# Replacements in an antibody Fv directed at an IS3/IS911 transposase

The target is an IS3/IS911 transposase from unclassified Holosporaceae, or possibly one domain of it: MTKSNIKKKPHTAAYKFKVALAALKGDKTISQLCQEYAVVSSQIYKWKAALLEHGSEVFKNACTTQDPNKEIEALHATIGRLKVENDFLSKVLGK

The starting binder is an antibody Fv: VH: QVQLQESGPGLVAPSQSLSITCTVSGFSLTIFAVNWVRQPPGKGLEWLGMIRTSGSPAYNSALKSRLSISKDNSKSQVFLKMNSLHTDDTARYYCARIDQLAYAYWGQGTTVTVSS VL: DIVLTQSPASLSASVGETVTITCRASGNIEKILAWYQQKQGKSPQLLVYYASKLEDGVPSRFSGSGSGTQYSLKINSLQPDDFGSYYCQHDYSLPPTFGGGTKLEIK

This is the structural model for those sequences.
Amino acid sequence: MTKSNIKKKPHTAAYKFKVALAALKGDKTISQLCQEYAVVSSQIYKWKAALLEHGSEVFKNACTTQDPNKEIEALHATIGRLKVENDFLSKVLGK
Amino acid sequence: QVQLQESGPGLVAPSQSLSITCTVSGFSLTIFAVNWVRQPPGKGLEWLGMIRTSGSPAYNSALKSRLSISKDNSKSQVFLKMNSLHTDDTARYYCARIDQLAYAYWGQGTTVTVSS
Amino acid sequence: DIVLTQSPASLSASVGETVTITCRASGNIEKILAWYQQKQGKSPQLLVYYASKLEDGVPSRFSGSGSGTQYSLKINSLQPDDFGSYYCQHDYSLPPTFGGGTKLEIK
């Protein structure tokens, strides 16, 4: 007998957002949301609370961020672009 | 700032219809559902129904045959209509909005008296 | 429908006393329970949501607790402003229902 390929999947950020938003709207009860999204009420509360606490961050201007992990990611992206540009220029000019 | 305000007729005769308007500000009816609750004098609170963001209503089953809830998103208004009024329908009528899995925002309510 | 049975129906207490109001649900509501205060002639005001979370601006002398079918609201060191009616309410399933209320009067 093969075990099911369905392990308990981590919920994606998009899924958590979808559930949290549905909870905020007030259109459906917690029991309906639990059934519809196959989650427990504590997960709905947790994700809704996270959206309310951190949701404003989607409107932040990049110039004022103090998050070092975000800054590191931006630097890695810049380094990647420069590496690609430099490799291109080296091939064109070094020939 | 979130606000809800009810406007109703005050006095209505038995067997006639009640119409109440809830005007909202500080939020969009396309984003949040609105609920209706009433309170008879000296008594507790009774949920009447709601209007979902989609425009689909839900009703208290005991009152469903007499209730109609609708809205106009562009006017920021929710409408409650109740037919075949009884003196027992005398109450203060509220509209309310959910936040944090509870009714955090309430209107001031409007009193409706059903009397000859 | 889930019925909320609130007790006591009325309560007399003095300023400075501690009181507890209970709310029993006819089925598991998984902490989706709120408490409201209503002053005479005013609309209800949210005190507690998710059984134990205080709404912003509510004094810390209010506290909620409970799970499953048993819930309570505790008010420590009653102040004159605390007298009025209190209601529990669930929004776990349709229809949302309210407890019958507790009238808290000054002794």

Residues are numbered sequentially along each chain, without an antibody numbering scheme. All structures and outcomes described here are computational predictions, untested by experiment.

The site consists of helical target residues between L21 and L52, together with loop residues G26, D27 and T29. The heavy chain covers target L24 to D27, using F32 and A33 of CDR-H1 and M50, R52 and T53 of CDR-H2. Light-chain I32, Y92 and L94 meet the stretch from target T29 to S31. Light-chain E30 hydrogen-bonds to target S41, while light-chain Y50 and K53 rest against target Y45. Heavy-chain L101, in CDR-H3, spans target I30 and Y45.

Each variant is compared with the parent sequence, meaning the best design obtained up to that point.

## Heavy-chain Q100->F

With heavy-chain Q100->F, predicted binding is essentially unchanged. The CDR-H3 glutamine only grazes target K48 and L52, whereas phenylalanine lies against A49 and L52. An aromatic ring suits these nonpolar neighbours, but the added contact brings no clear benefit, and glutamine is retained.

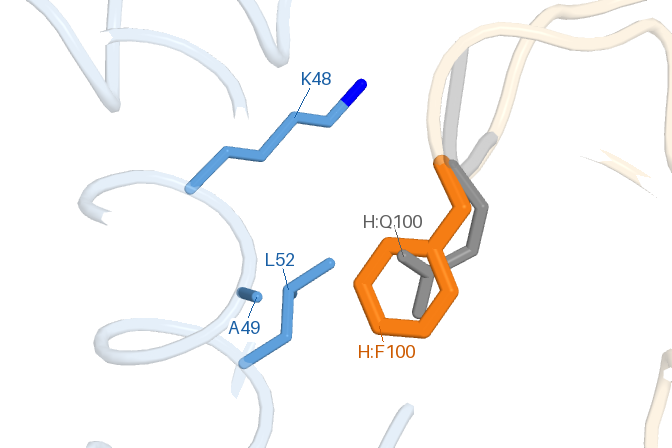
Heavy-chain Q100->F near target K48, A49 and L52, with the old binder overlaid on the new pose, the old side chain gray, the new one orange and target residues blue. Here and below, any dashes link polar atoms that lie close in one sampled model; the text goes by what most predictions agree on, which may be fewer bonds.

## Heavy-chain A33->V

Heavy-chain A33->V weakens predicted binding. Alanine sits against target G26 and forms a backbone-to-backbone hydrogen bond with K25, while the valine variant cannot be placed reliably. Such a close approach of the two backbones probably leaves little room for a branched side chain.

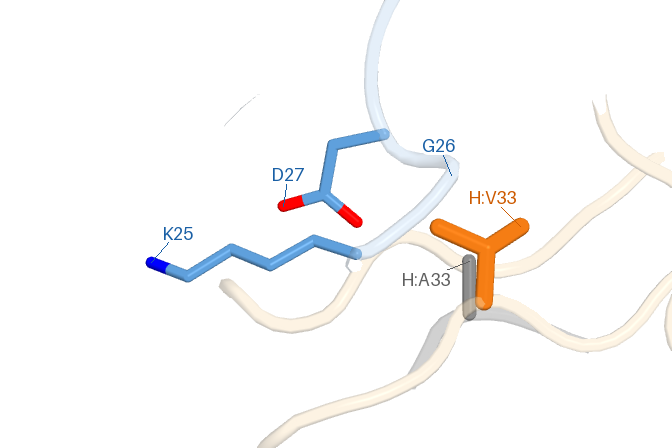
Heavy-chain A33->V, overlaid on the parent pose beside target K25, G26 and D27.

## Heavy-chain I31->F

Predicted binding is stronger with heavy-chain I31->F, and this variant becomes the parent sequence. Isoleucine in CDR-H1 brushes only target K25, whereas phenylalanine lightly touches L21 as well. The longer reach toward a hydrophobic helix residue may explain the gain, although the contacts are marginal and light-chain Y92 loses its backbone hydrogen bond with target I30.

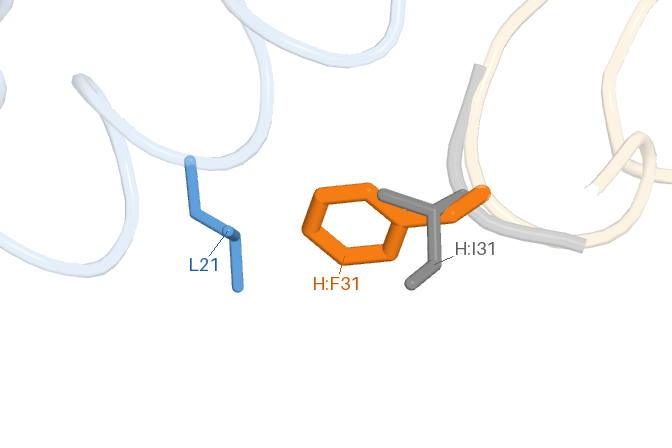
Heavy-chain I31->F beside target L21.

## Heavy-chain R52->Y

Heavy-chain R52->Y makes predicted binding far weaker. Arginine lies against target D27 and donates a hydrogen bond to its backbone; with tyrosine, no dependable arrangement of the complex emerges. A rigid, neutral ring presumably reproduces neither that bonding geometry nor the positive charge beside an acidic residue.

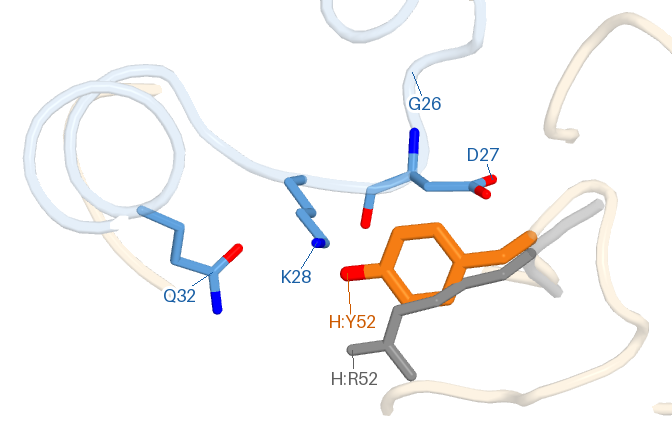
Heavy-chain R52->Y, overlaid on the parent pose near target G26, D27, K28 and Q32.

## Light-chain I32->L

The light-chain I32->L variant has weaker predicted binding. Both isomers contact target I30 from CDR-L1, but with leucine, light-chain Y92 no longer packs against that same residue. Moving the side-chain branch appears to disturb the fit of neighbours sharing one hydrophobic partner.

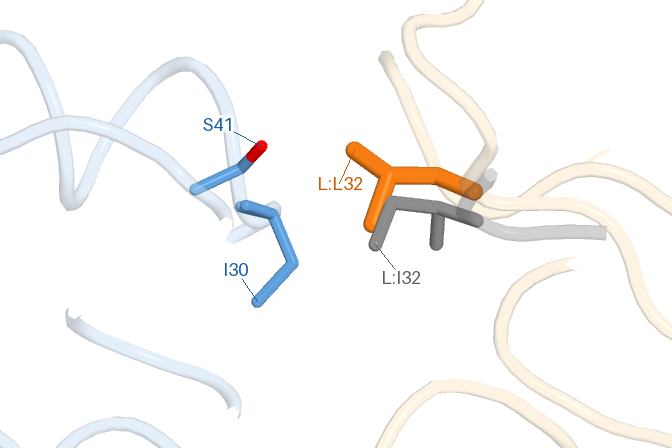
Light-chain I32->L with target I30 and S41.

## Heavy-chain F31->V

Predicted binding weakens after heavy-chain F31->V. Valine keeps a glancing contact with target K25 but falls short of L21. Together with the isoleucine comparison, this suggests that hydrophobicity alone is insufficient here and that the size or shape of the ring matters.

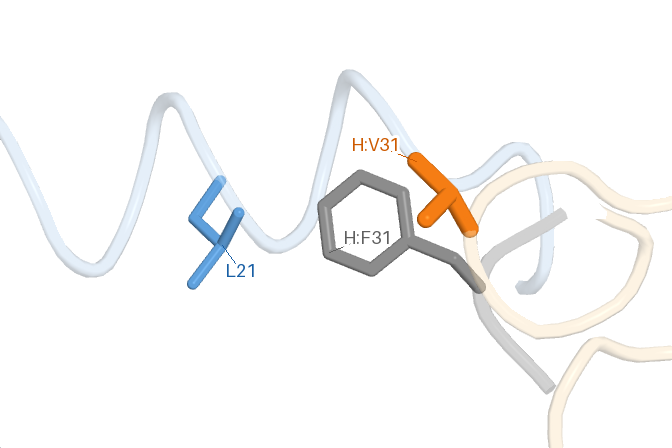
Heavy-chain F31->V beside target L21.

## Light-chain Y50->R

Light-chain Y50->R gives weaker predicted binding. Arginine still lies against target Y45, but its CDR-L2 neighbour K53 loses contact with that ring. The cost may come from giving up an aromatic pairing, or from placing another positive charge near the lysine.

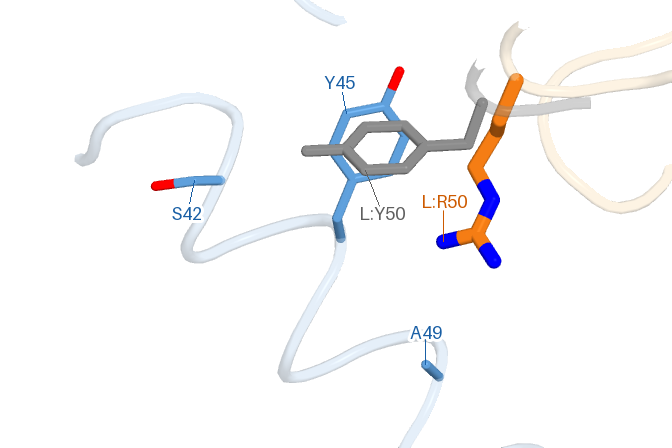
Light-chain Y50->R with target S42, Y45 and A49.

## Light-chain E30->N

With light-chain E30->N, binding is predicted to be weaker. Glutamate touches and hydrogen-bonds to target S41, whereas the placement of the asparagine variant is uncertain. Asparagine can also form hydrogen bonds, so a charged carboxylate may simply be the better partner for the serine hydroxyl.

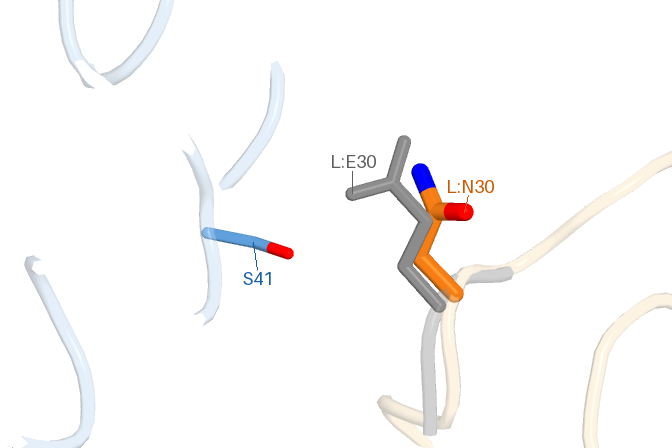
Light-chain E30->N beside target S41.

## Light-chain Y92->G

Predicted binding is much weaker with light-chain Y92->G. This CDR-L3 tyrosine covers target I30 and S31, while its backbone hydrogen-bonds to T29 and S31. The glycine variant yields no trustworthy pose. Besides removing the packing surface, glycine probably loosens the backbone that supplies those bonds.

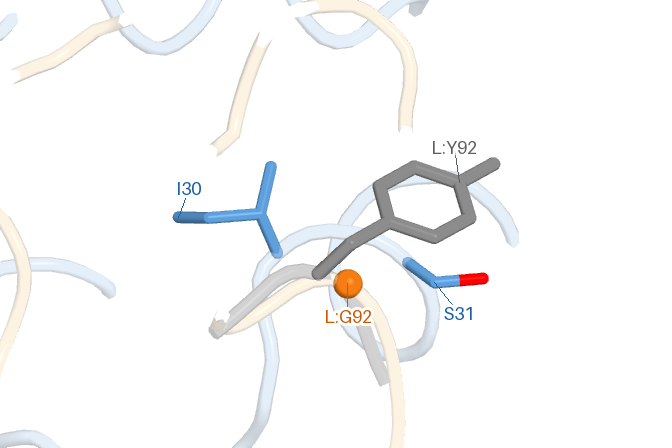
Light-chain Y92->G with target I30 and S31.

## Heavy-chain F32->M/L101->I and light-chain Y50->K/D91->N

Combining heavy-chain F32->M/L101->I with light-chain Y50->K/D91->N weakens predicted binding. Heavy-chain M32 only skims target L24 and K25, where phenylalanine packed against L24. Heavy-chain I101 still meets target I30 and Y45, light-chain K50 still meets Y45, and light-chain N91 stays at the fringe of target T29 and I30.

Elsewhere in the light chain, I32 gains contact with target Y45, but K53 loses it and Y92 loses its packing against target I30. The decline cannot be assigned to any single replacement.

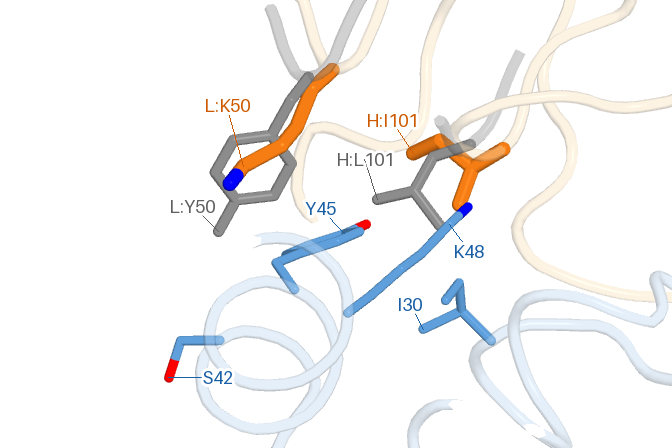
Heavy-chain L101->I and light-chain Y50->K with target I30, S42, Y45 and K48.

## Light-chain K53->Y

Light-chain K53->Y leaves predicted binding weaker. Lysine rests against target Y45 in the parent sequence, but the variant's pose is too uncertain to assign contacts. A slender, flexible cation may fit beside that ring more easily than another bulky aromatic group.

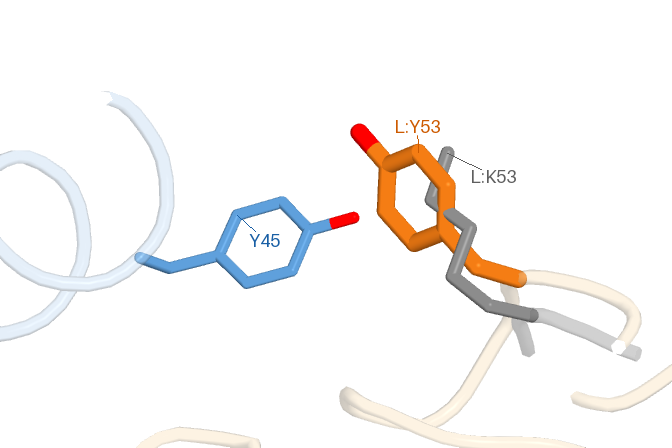
Light-chain K53->Y beside target Y45.

## Light-chain Y92->W

Light-chain Y92->W strengthens predicted binding and is carried forward. Tryptophan preserves the packing against target I30 and S31 and the backbone hydrogen bonds to S31, and it extends to C34. The bond to target T29 is absent in this model, while light-chain E30 gains a backbone hydrogen bond to target S41. The larger indole ring plausibly helps by burying more of the helix surface.

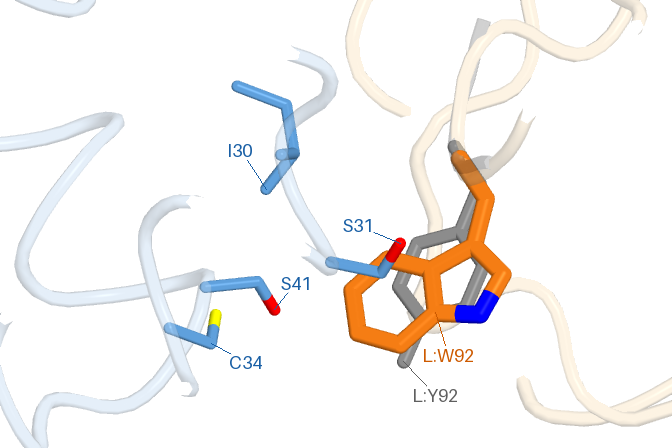
Light-chain Y92->W with target I30, S31, C34 and S41.

## Heavy-chain Q100->Y

For heavy-chain Q100->Y, predicted binding is weaker. Glutamine's faint contacts with target K48 and L52 give way to a tyrosine with no consistent partner, and the binder shifts on the target. Heavy-chain D99 gains a salt bridge to target K48, which apparently does not compensate for the rearrangement.

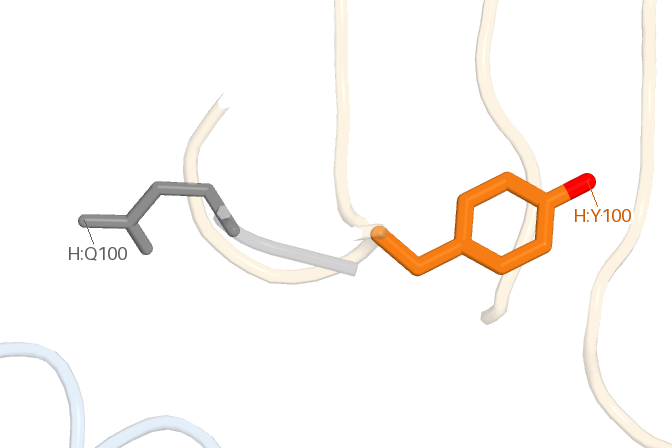
Heavy-chain Q100->Y, with the old binder overlaid on the new pose and no target residue near enough to draw.

## Heavy-chain L101->V

Weaker predicted binding follows heavy-chain L101->V. Leucine reaches both target I30 and Y45, while valine, one carbon shorter, retains only I30. The position seems to need enough length to bridge the two hydrophobic side chains.

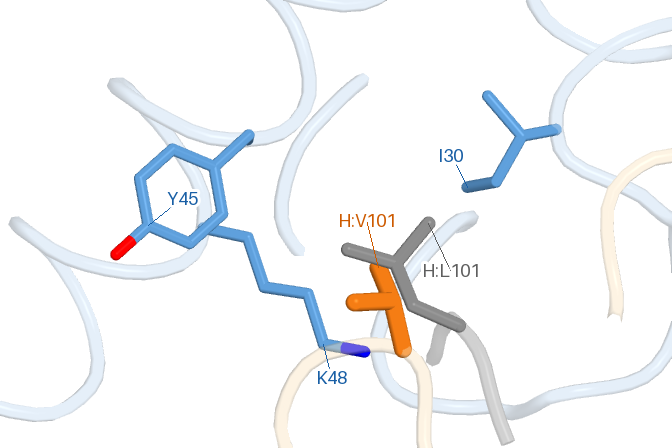
Heavy-chain L101->V with target I30, Y45 and K48.

## Heavy-chain T53->S/Y103->F and light-chain E30->D/E55->L

Together, heavy-chain T53->S/Y103->F and light-chain E30->D/E55->L give stronger predicted binding, and all four enter the parent sequence. Heavy-chain S53 gives up threonine's packing against target K25 and D27 but keeps both the backbone and hydroxyl hydrogen bonds to D27. Light-chain D30 retains the backbone bond to target S41 and adds a side-chain bond that glutamate lacks in the preceding parent.

Heavy-chain position 103 and light-chain position 55 make no persistent target contact before or after. The extra bond to target S41 is a plausible contributor, but no variant separates it from the other changes.

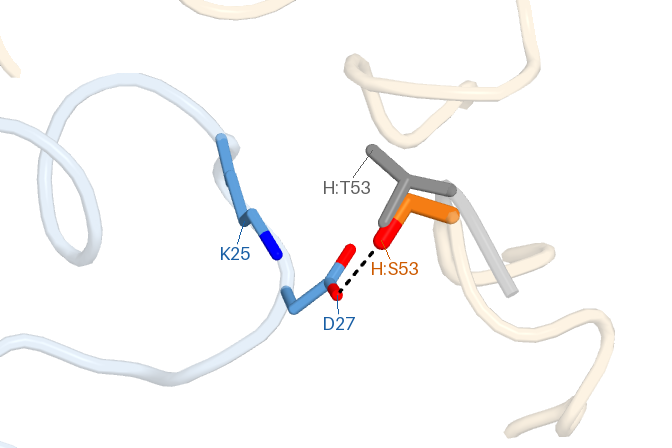
Heavy-chain T53->S with target K25 and D27.

## Light-chain W92->Y

The reversion light-chain W92->Y weakens predicted binding. Tyrosine still engages target I30 and S31, but loses C34 and the backbone hydrogen bond to T29 that tryptophan makes in this parent. Light-chain D30 also loses its backbone bond to target S41. Tryptophan is thus preferred in two sequence backgrounds and reaches target C34 in both, supporting the inference that its larger ring matters.

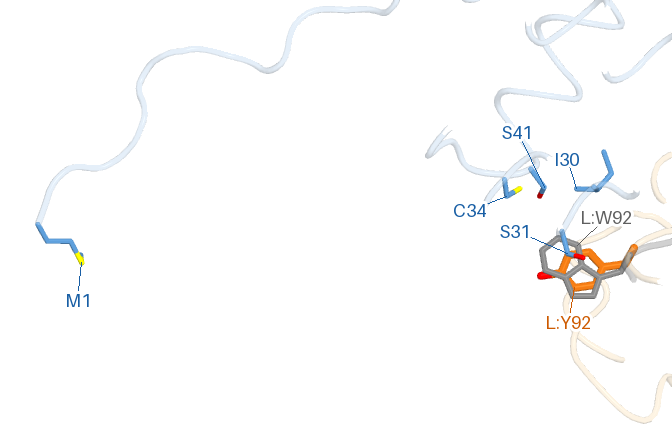
Light-chain W92->Y with target I30, S31, C34 and S41.

## Heavy-chain F31->I/R52->W/S53->D and light-chain Y50->R

With heavy-chain F31->I/R52->W/S53->D and light-chain Y50->R, predicted binding is far weaker. In the parent sequence, heavy-chain F31 now packs against target L21, L24 and K25, heavy-chain R52 and S53 hydrogen-bond to target D27, and light-chain Y50 meets target Y45. The variant has no reliable pose for comparison.

Removing a positive charge and adding a negative one beside target D27 is likely unfavorable. However, heavy-chain I31 and light-chain R50 each fare worse in earlier single comparisons, so the loss may have several sources.

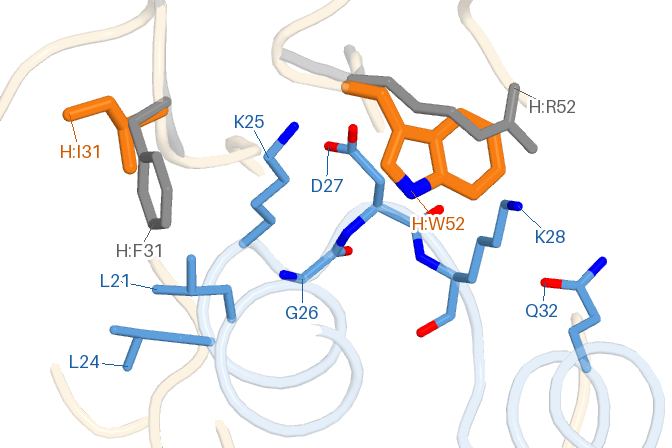
Heavy-chain F31->I/R52->W, overlaid on the parent pose near target L21, L24, K25 and D27.

## The resulting design and the preferences of the site

The best design carries heavy-chain I31->F/T53->S/Y103->F and light-chain E30->D/E55->L/Y92->W. Its predicted binding is far stronger than that of the starting Fv, although the interface is modelled with only moderate confidence.

Its sequence is: VH: QVQLQESGPGLVAPSQSLSITCTVSGFSLTFFAVNWVRQPPGKGLEWLGMIRSSGSPAYNSALKSRLSISKDNSKSQVFLKMNSLHTDDTARYYCARIDQLAFAYWGQGTTVTVSS VL: DIVLTQSPASLSASVGETVTITCRASGNIDKILAWYQQKQGKSPQLLVYYASKLLDGVPSRFSGSGSGTQYSLKINSLQPDDFGSYYCQHDWSLPPTFGGGTKLEIK

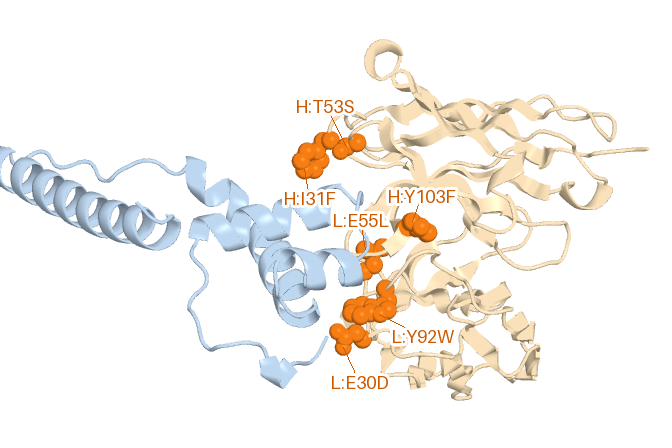
The final complex, with the target pale blue, the binder pale orange and side chains that differ from the start as orange spheres.

The predictions favor large aromatic residues at two positions: phenylalanine at heavy-chain 31 against target L21, L24 and K25, and tryptophan at light-chain 92 across target I30, S31 and C34. Around target I30 and Y45 they favor a particular fit, with heavy-chain L101 bridging both, light-chain I32 on the former, and light-chain Y50 and K53 on the latter.

The polar contacts appear best served by a small heavy-chain A33 beside the target backbone at K25 and G26, and by heavy-chain R52 and a hydroxyl side chain at position 53 facing target D27. An acidic residue is preferred at light-chain 30, opposite target S41.

The predictions disfavor branching at heavy-chain 33, an aromatic ring at heavy-chain 52 or light-chain 53, arginine at light-chain 50, and smaller side chains at heavy-chain 31 and 101 or light-chain 92. Aromatic bulk is not rewarded everywhere: at heavy-chain 100, neither phenylalanine nor tyrosine strengthens predicted binding.